# Side-chain recognition in a minibinder for the B5 domain

The target is the B5 domain of the phenylalanine–tRNA ligase beta subunit from Pongo abelii.

Target sequence: LAYRKEMVRADLINKKVGIRETPENLAKLLTRMYLKSEVIGDGNQIEIEIPPTRADIIHACDIVEDAAIAYGYSNIQM

Starting minibinder sequence: SDIERDFEELVNIMFELRRLGRAAKRTGDYKKYRRDYLNYLIRFAEKIDRAEARGMSPILLEAFRKVLKKSAETLIRMINQ

Modelled complex:
Amino acid sequence: LAYRKEMVRADLINKKVGIRETPENLAKLLTRMYLKSEVIGDGNQIEIEIPPTRADIIHACDIVEDAAIAYGYSNIQM
Amino acid sequence: SDIERDFEELVNIMFELRRLGRAAKRTGDYKKYRRDYLNYLIRFAEKIDRAEARGMSPILLEAFRKVLKKSAETLIRMINQ
Repeated sequence: LAYRKEMVRADLINKKVGIRETPENLAKLLTRMYLKSEVIGDGNQIEIEIPPTRADIIHACDIVEDAAIAYGYSNIQM
Repeated sequence: SDIERDFEELVNIMFELRRLGRAAKRTGDYKKYRRDYLNYLIRFAEKIDRAEARGMSPILLEAFRKVLKKSAETLIRMINQ
């Protein structure tokens, strides 16, 4: 099965989640959710490679939700 | 750890809620999916409360509670079909 590619603006993710992360950090957060991500273009676009095992990802709102979850998990304090 | 286990369980339930909600919308057969959806929604709510009691980060709990709210709204639409 084929990998899919999607594009989401970093400012959209930040706005919807209510955070102020760099595009590079957002890409790292999504990659932790098995959504390999890179900042492209003018630095505000994130290209996301969606593996066939993540069939649950269809719309940008799914990516926003995953980013929120990854952000929350990364902020657990030791 | 208990927190890591709670996180994994919550993410898996969220994925199942996505899958069931989309299958219902795609097929139009809401009666087929709504019982399983309700069961996962109940488990999701219970696991969120358990994770809170065990000290899961408020930031993470907020993210899951937003998903819970959206999912409850989806269930209401399934029932009204």

All structures and changes in binding described here are computational predictions, not experimental observations.

## The binder's helices

The first variant, D2E/E46N/K66G, alters one residue in each of the binder's three helices. Their original contacts are unknown, because the starting design cannot be placed reliably on the target. The variant ranks worse. Its placement is also uncertain, and although glycine can destabilize a helix, no single mutation can be blamed.

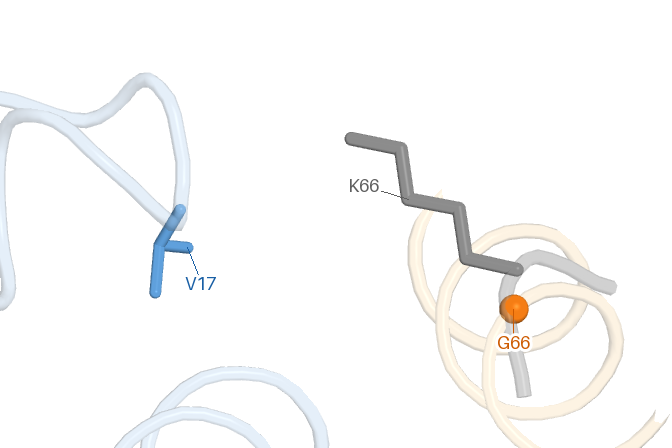
K66G near target V17, with the old side chain gray, the new one orange and target residues blue, as in all close-ups. In every panel, a dashed line is a polar contact in that particular model; the text follows the consensus of the predictions, so the two can differ.

A53R/S71A/T74V changes helices 2 and 3 of the starting design, again at positions without assigned partners. Predicted binding is essentially unchanged. No dependable binding mode emerges, and the mutations are not kept.

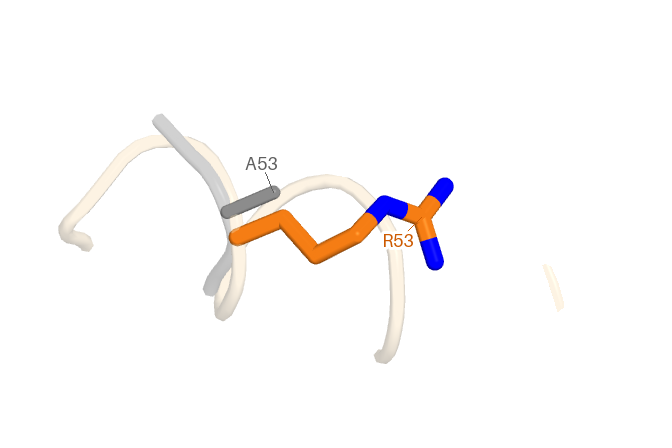
A53R, with no target residue near enough to be drawn.

L60K replaces a helix 3 leucine, whose contacts are likewise undefined, with a charged side chain. Predicted affinity is lower. Losing hydrophobic surface may matter, but neither structure is reliable enough to show it.

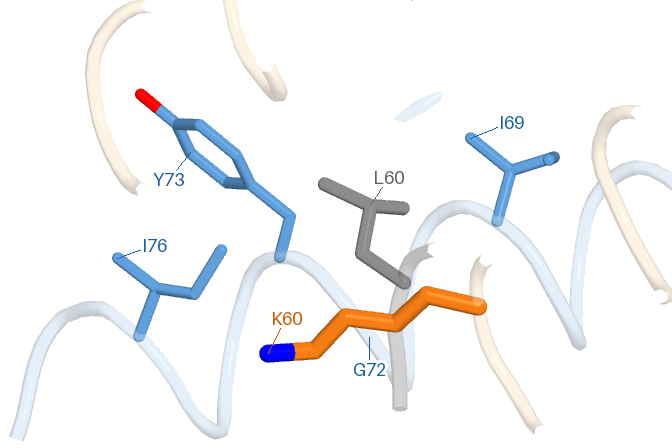
L60K beside target I69, G72, Y73 and I76.

R22D/A63L/K70R reverses a charge on helix 1 and enlarges two side chains on helix 3 of the same unplaced design. The calculation disfavors it. There are no trustworthy contacts to explain why, and the starting design remains the current lead.

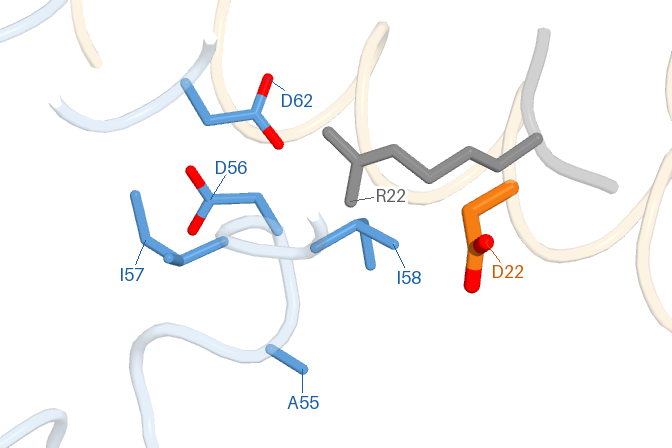
R22D with target A55, D56, I57, I58 and D62.

## Around target M33, R54 and A68

F15Y adds a hydroxyl to a helix 1 ring that has no established partner. The variant ranks slightly better and becomes the current lead. The binder now takes a defined position, with Y15 lying against target R54 and D56 and hydrogen bonding to R54 and D66. Tyrosine plausibly suits this charged surface because it offers a polar tip while retaining the ring.

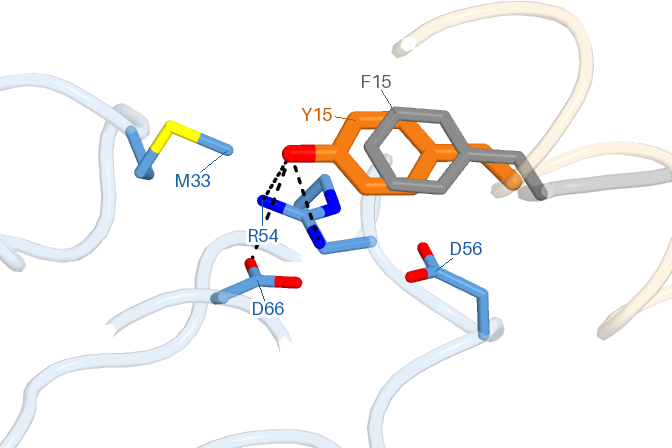
F15Y among target M33, R54, D56 and D66.

On this background, V11F enlarges a helix 1 side chain that touches target M33. Predicted affinity increases, and the mutation is carried forward. F11 reaches both M33 and R54 of the target, suggesting that a broad ring can bridge the methionine and the arginine where valine falls short. Elsewhere, binder Y15 gains a hydrogen bond to the backbone of target T53, and binder A63 meets target A68.

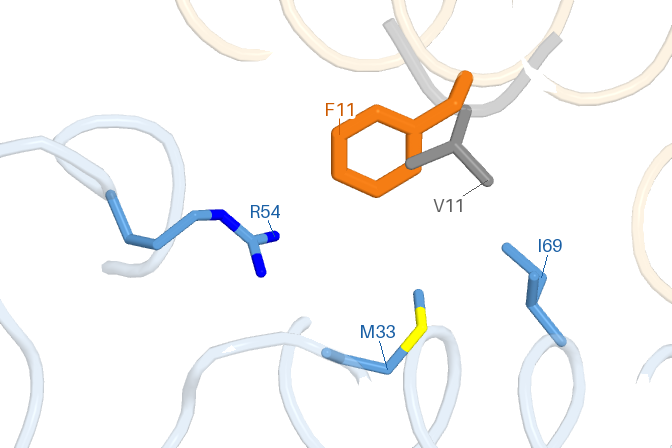
V11F with target M33, R54 and I69.

F11M exchanges the ring that spans target M33 and R54 for a flexible hydrophobic chain. This ranks worse than the current lead. The binder's position becomes uncertain again, so hydrophobic character alone seems a poor substitute for the flat, rigid shape of phenylalanine.

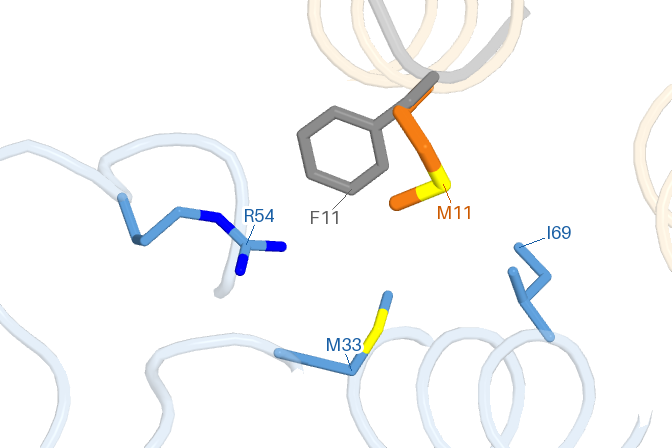
F11M with target M33, R54 and I69.

On helix 3, A63K puts a long, charged residue in place of an alanine that rests against target A68 and I69. Predicted binding is greatly reduced. The complex no longer has a reliable arrangement, probably because this close, nonpolar contact offers lysine neither room nor a compensating charge.

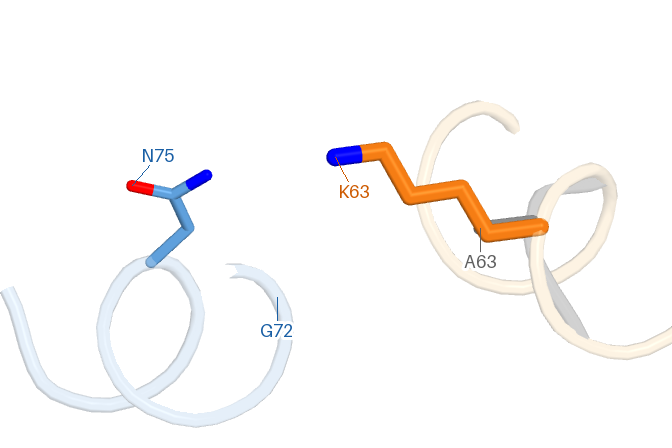
A63K near target G72 and N75, with the old binder overlaid on the new pose.

F11R introduces a positive charge where the current lead touches target M33 and R54. Predicted affinity is probably lower, and F11 is retained. R11 keeps the M33 contact but not the one with R54, as might be expected of two like charges. Binder Y15 also trades its hydrogen bond to the target T53 backbone for bonds to target R54 and D66.

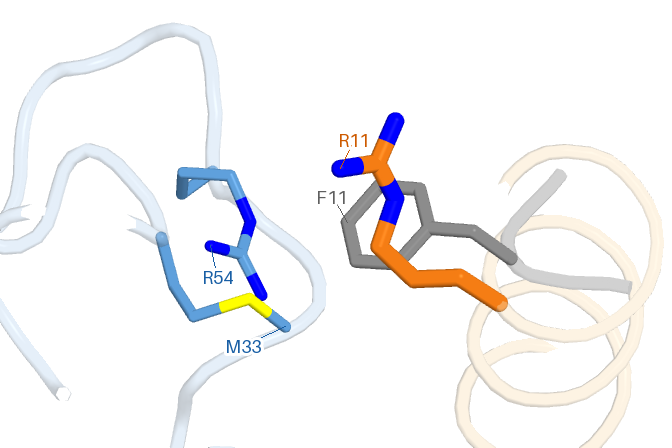
F11R beside target M33 and R54.

## The target's I58 loop and adjoining helix

F7Y/R22Y/I59F changes three separate contact points. In the current lead, F7 lies against target I69 and Y73, while I59 meets target Y71 and G72. Binder R22 touches target A55 and I58 and hydrogen bonds to the A55 backbone. The variant is strongly favored by the calculation and becomes the current lead.

Y7 keeps the same partners. Y22 lies along target I58, H59 and D62 and hydrogen bonds to D62, while F59 adds target I19 to the existing contacts. The wider reach of these two rings is a plausible source of the gain, although this variant alone cannot divide the credit.

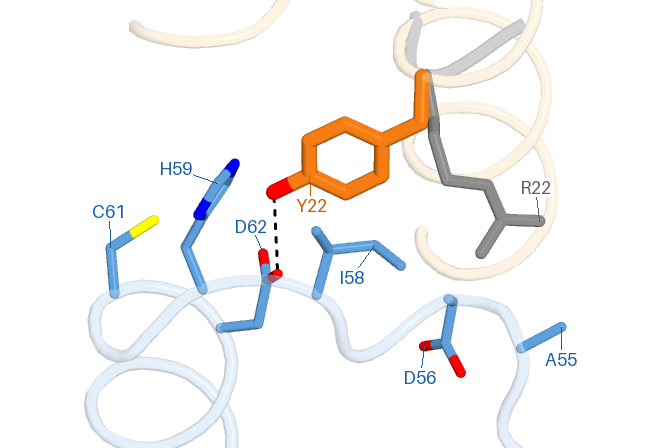
R22Y with target A55, D56, I58, H59, C61 and D62.

A63L enlarges the alanine that now touches only target A68, this time without adding charge. Predicted affinity decreases. L63 reaches target A68 and I69, and binder Y22 and F59 pick up target D56 and V17, respectively. However, binder F11 loses target R54, F59 loses I19, and L60 loses I69. As with lysine, bulk seems the likely problem, here shifting the binder away from contacts it already has.

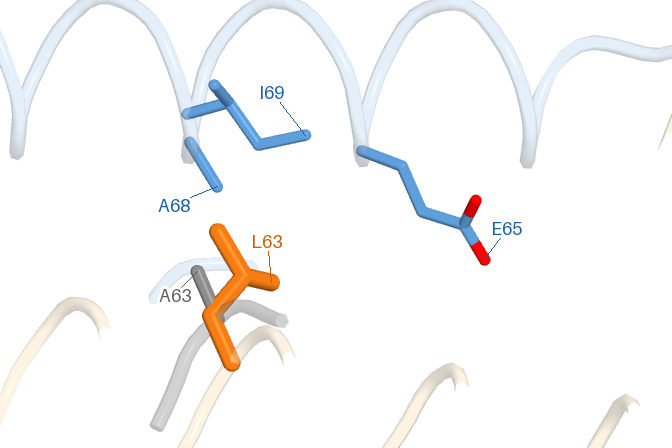
A63L against target E65, A68 and I69.

M14L/I42D/A63L combines that mutation with changes to M14, which touches target I69, and to I42 on helix 2, which has no persistent target partner. The combination ranks worse than the current lead. L14 only grazes target E65 and I69, D42 makes no lasting contact, and L63 again spans target A68 and I69. Much of the previous rearrangement recurs, and binder V67 also loses target E65. Because A63L is disfavored alone, the effects of the other two mutations remain unresolved.

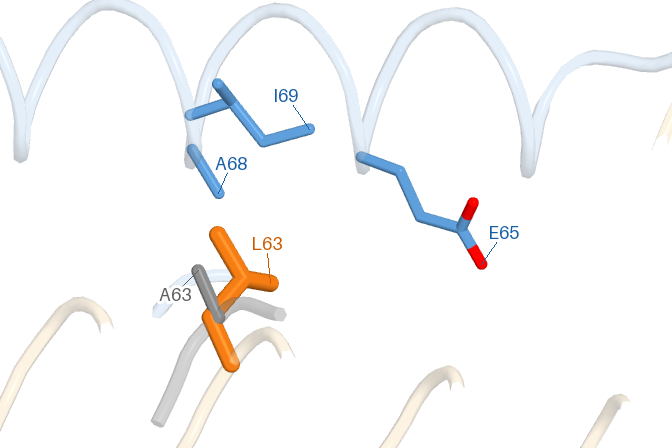
A63L within the triple variant, with target E65, A68 and I69.

Y22D substitutes a short acidic side chain for the ring that contacts target I58, H59 and D62. Predicted affinity is far lower. No binding mode can be assigned with confidence. Aspartate would both give up the ring's surface and bring negative charge toward target D62, either of which could contribute.

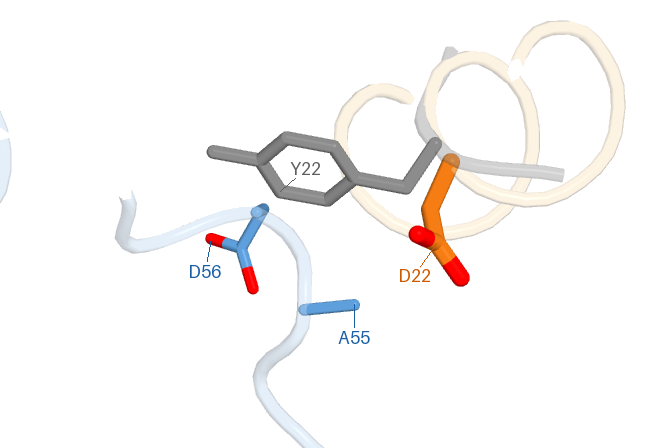
Y22D near target A55 and D56, with the old binder overlaid on the new pose.

Y22L/F59Q/F64Y replaces the same tyrosine along with two helix 3 rings: F59, which touches target I19, Y71 and G72, and F64, which touches target I69. The calculation strongly disfavors this variant, and its placement is unresolved. Removing two aromatic contacts while making a third more polar may be the cause, but the individual costs cannot be separated.

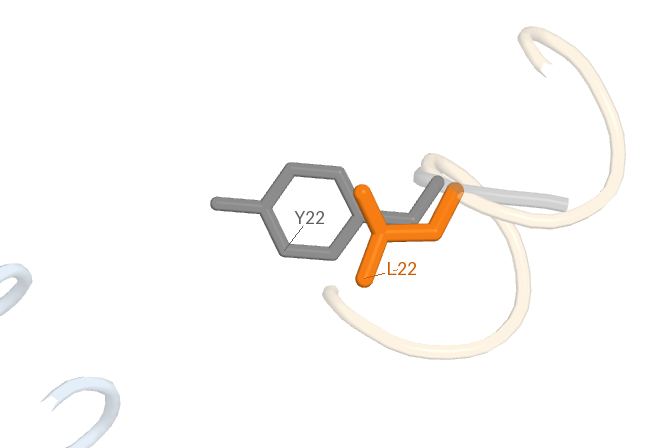
Y22L, with the old binder overlaid on the new pose and no target residue close enough to draw.

Y22R restores the starting arginine in place of the tyrosine bound along target I58, H59 and D62. Predicted binding is reduced, so Y22 stays. R22 touches I58, forms a salt bridge with D62 and hydrogen bonds to the target D56 backbone, while binder S57 gains a contact with target I76. This single reversion shows that tyrosine contributes to the current lead's predicted advantage. A ring laid along the loop appears to be worth more here than an added charge pair.

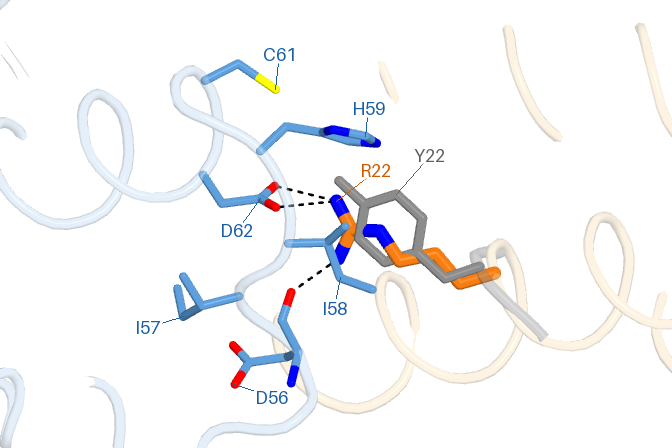
Y22R with target D56, I57, I58, H59, C61 and D62.

## From target R54 to Y73

F11A/Y15R/F59Q replaces three aromatic residues. F11 spans target M33 and R54, Y15 touches target D56 and bonds to the T53 backbone, and F59 meets target I19, Y71 and G72. The variant ranks far worse.

A11 has no lasting partner, and R15 contacts target D56 and R54, bringing like charges together at the latter. Q59 keeps target Y71 and hydrogen bonds to target N75, while binder K70 loses its salt bridge to target D62. Lost packing and charge repulsion probably both contribute, though no mutation is isolated.

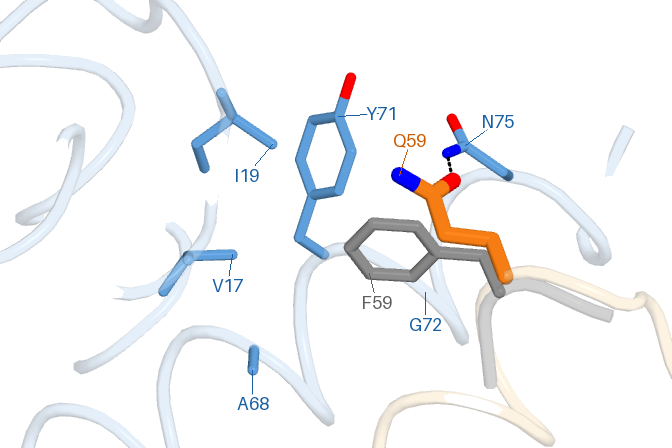
F59Q among target V17, I19, A68, Y71, G72 and N75.

M14R places a charge where the current lead's methionine rests on target I69. Predicted affinity decreases sharply. R14 retains that contact and forms salt bridges with target E65 and D66, but it also sits close to the positive target R54. Binder F11, A63 and V67 lose their respective contacts with target R54, A68 and E65. The new salt bridges apparently cannot repay the repulsion and disturbed packing.

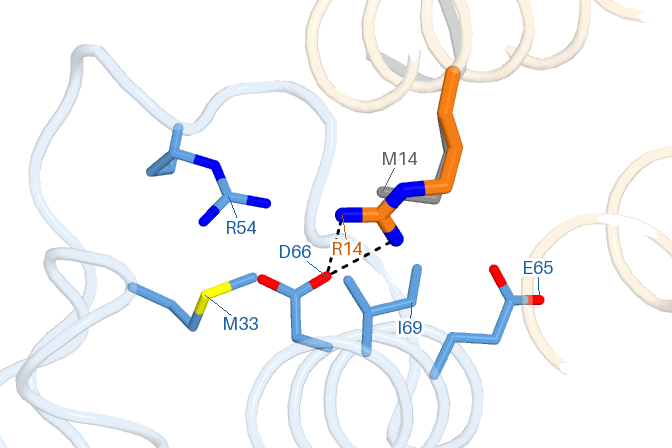
M14R with target M33, R54, E65, D66 and I69.

Y7F removes the hydroxyl from the ring lying against target I69 and Y73, restoring the starting residue. Predicted binding is slightly improved, and the mutation is kept. F7 has the same partners, so the contacts do not explain the difference, although a largely nonpolar site may have little use for a hydroxyl. F7Y thus seems to have been a passenger in the earlier triple variant.

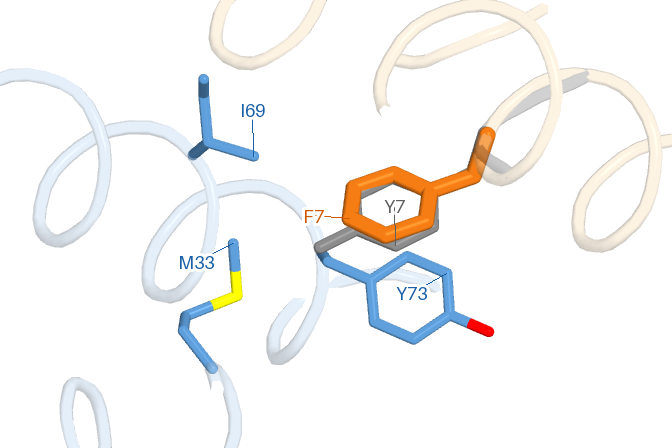
Y7F beside target M33, I69 and Y73.

## The interface as a whole

This last variant is the best design overall. It differs from the start by V11F/F15Y/R22Y/I59F and ranks far better, with an interface predicted at moderate confidence.

Final sequence: SDIERDFEELFNIMYELRRLGYAAKRTGDYKKYRRDYLNYLIRFAEKIDRAEARGMSPFLLEAFRKVLKKSAETLIRMINQ

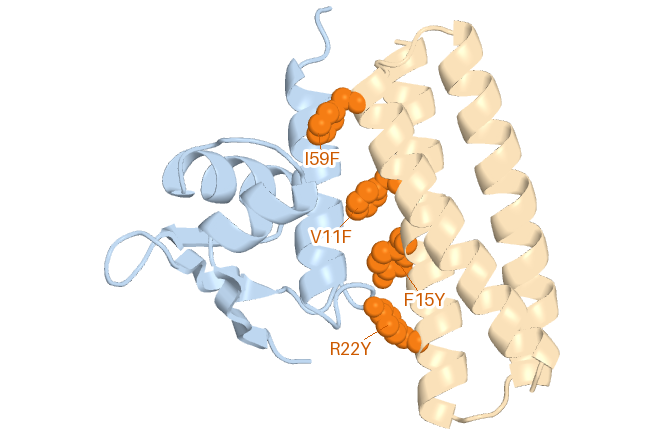
The final complex, with the target pale blue, the binder pale orange and side chains that differ from the start as orange spheres.

The predictions favor a binder that presents aromatic side chains from helices 1 and 3. Phenylalanine is preferred at binder position 11, against target M33 and R54, and slightly at position 7, against target I69 and Y73. It also fits position 59, beside target I19, Y71 and G72, although that mutation is never tested alone. Tyrosine is favored where its hydroxyl finds a partner: the target T53 backbone for position 15, and target D62 for position 22.

Around target A68 and I69, the predictions favor keeping the binder's nonpolar M14, L60 and F64, with a small alanine at position 63. Binder I3 and V67 add contacts with target I76 and E65. Positive residues complement the acidic surface nearby, with binder R18 pairing with target D56, D62, E65 and D66 despite lying close to R54, and binder K70 pairing with target D62 and E65. The roles of I3, R18, F64, V67 and K70 rest on the modelled structure rather than on single mutations.

The calculation argues against bulk at binder position 63, against positive charge at 14, 60 and probably 11, and against giving up the rings at 11 and 22. Extra salt bridges or local contacts do not raise predicted affinity in these variants when they come at the expense of existing packing.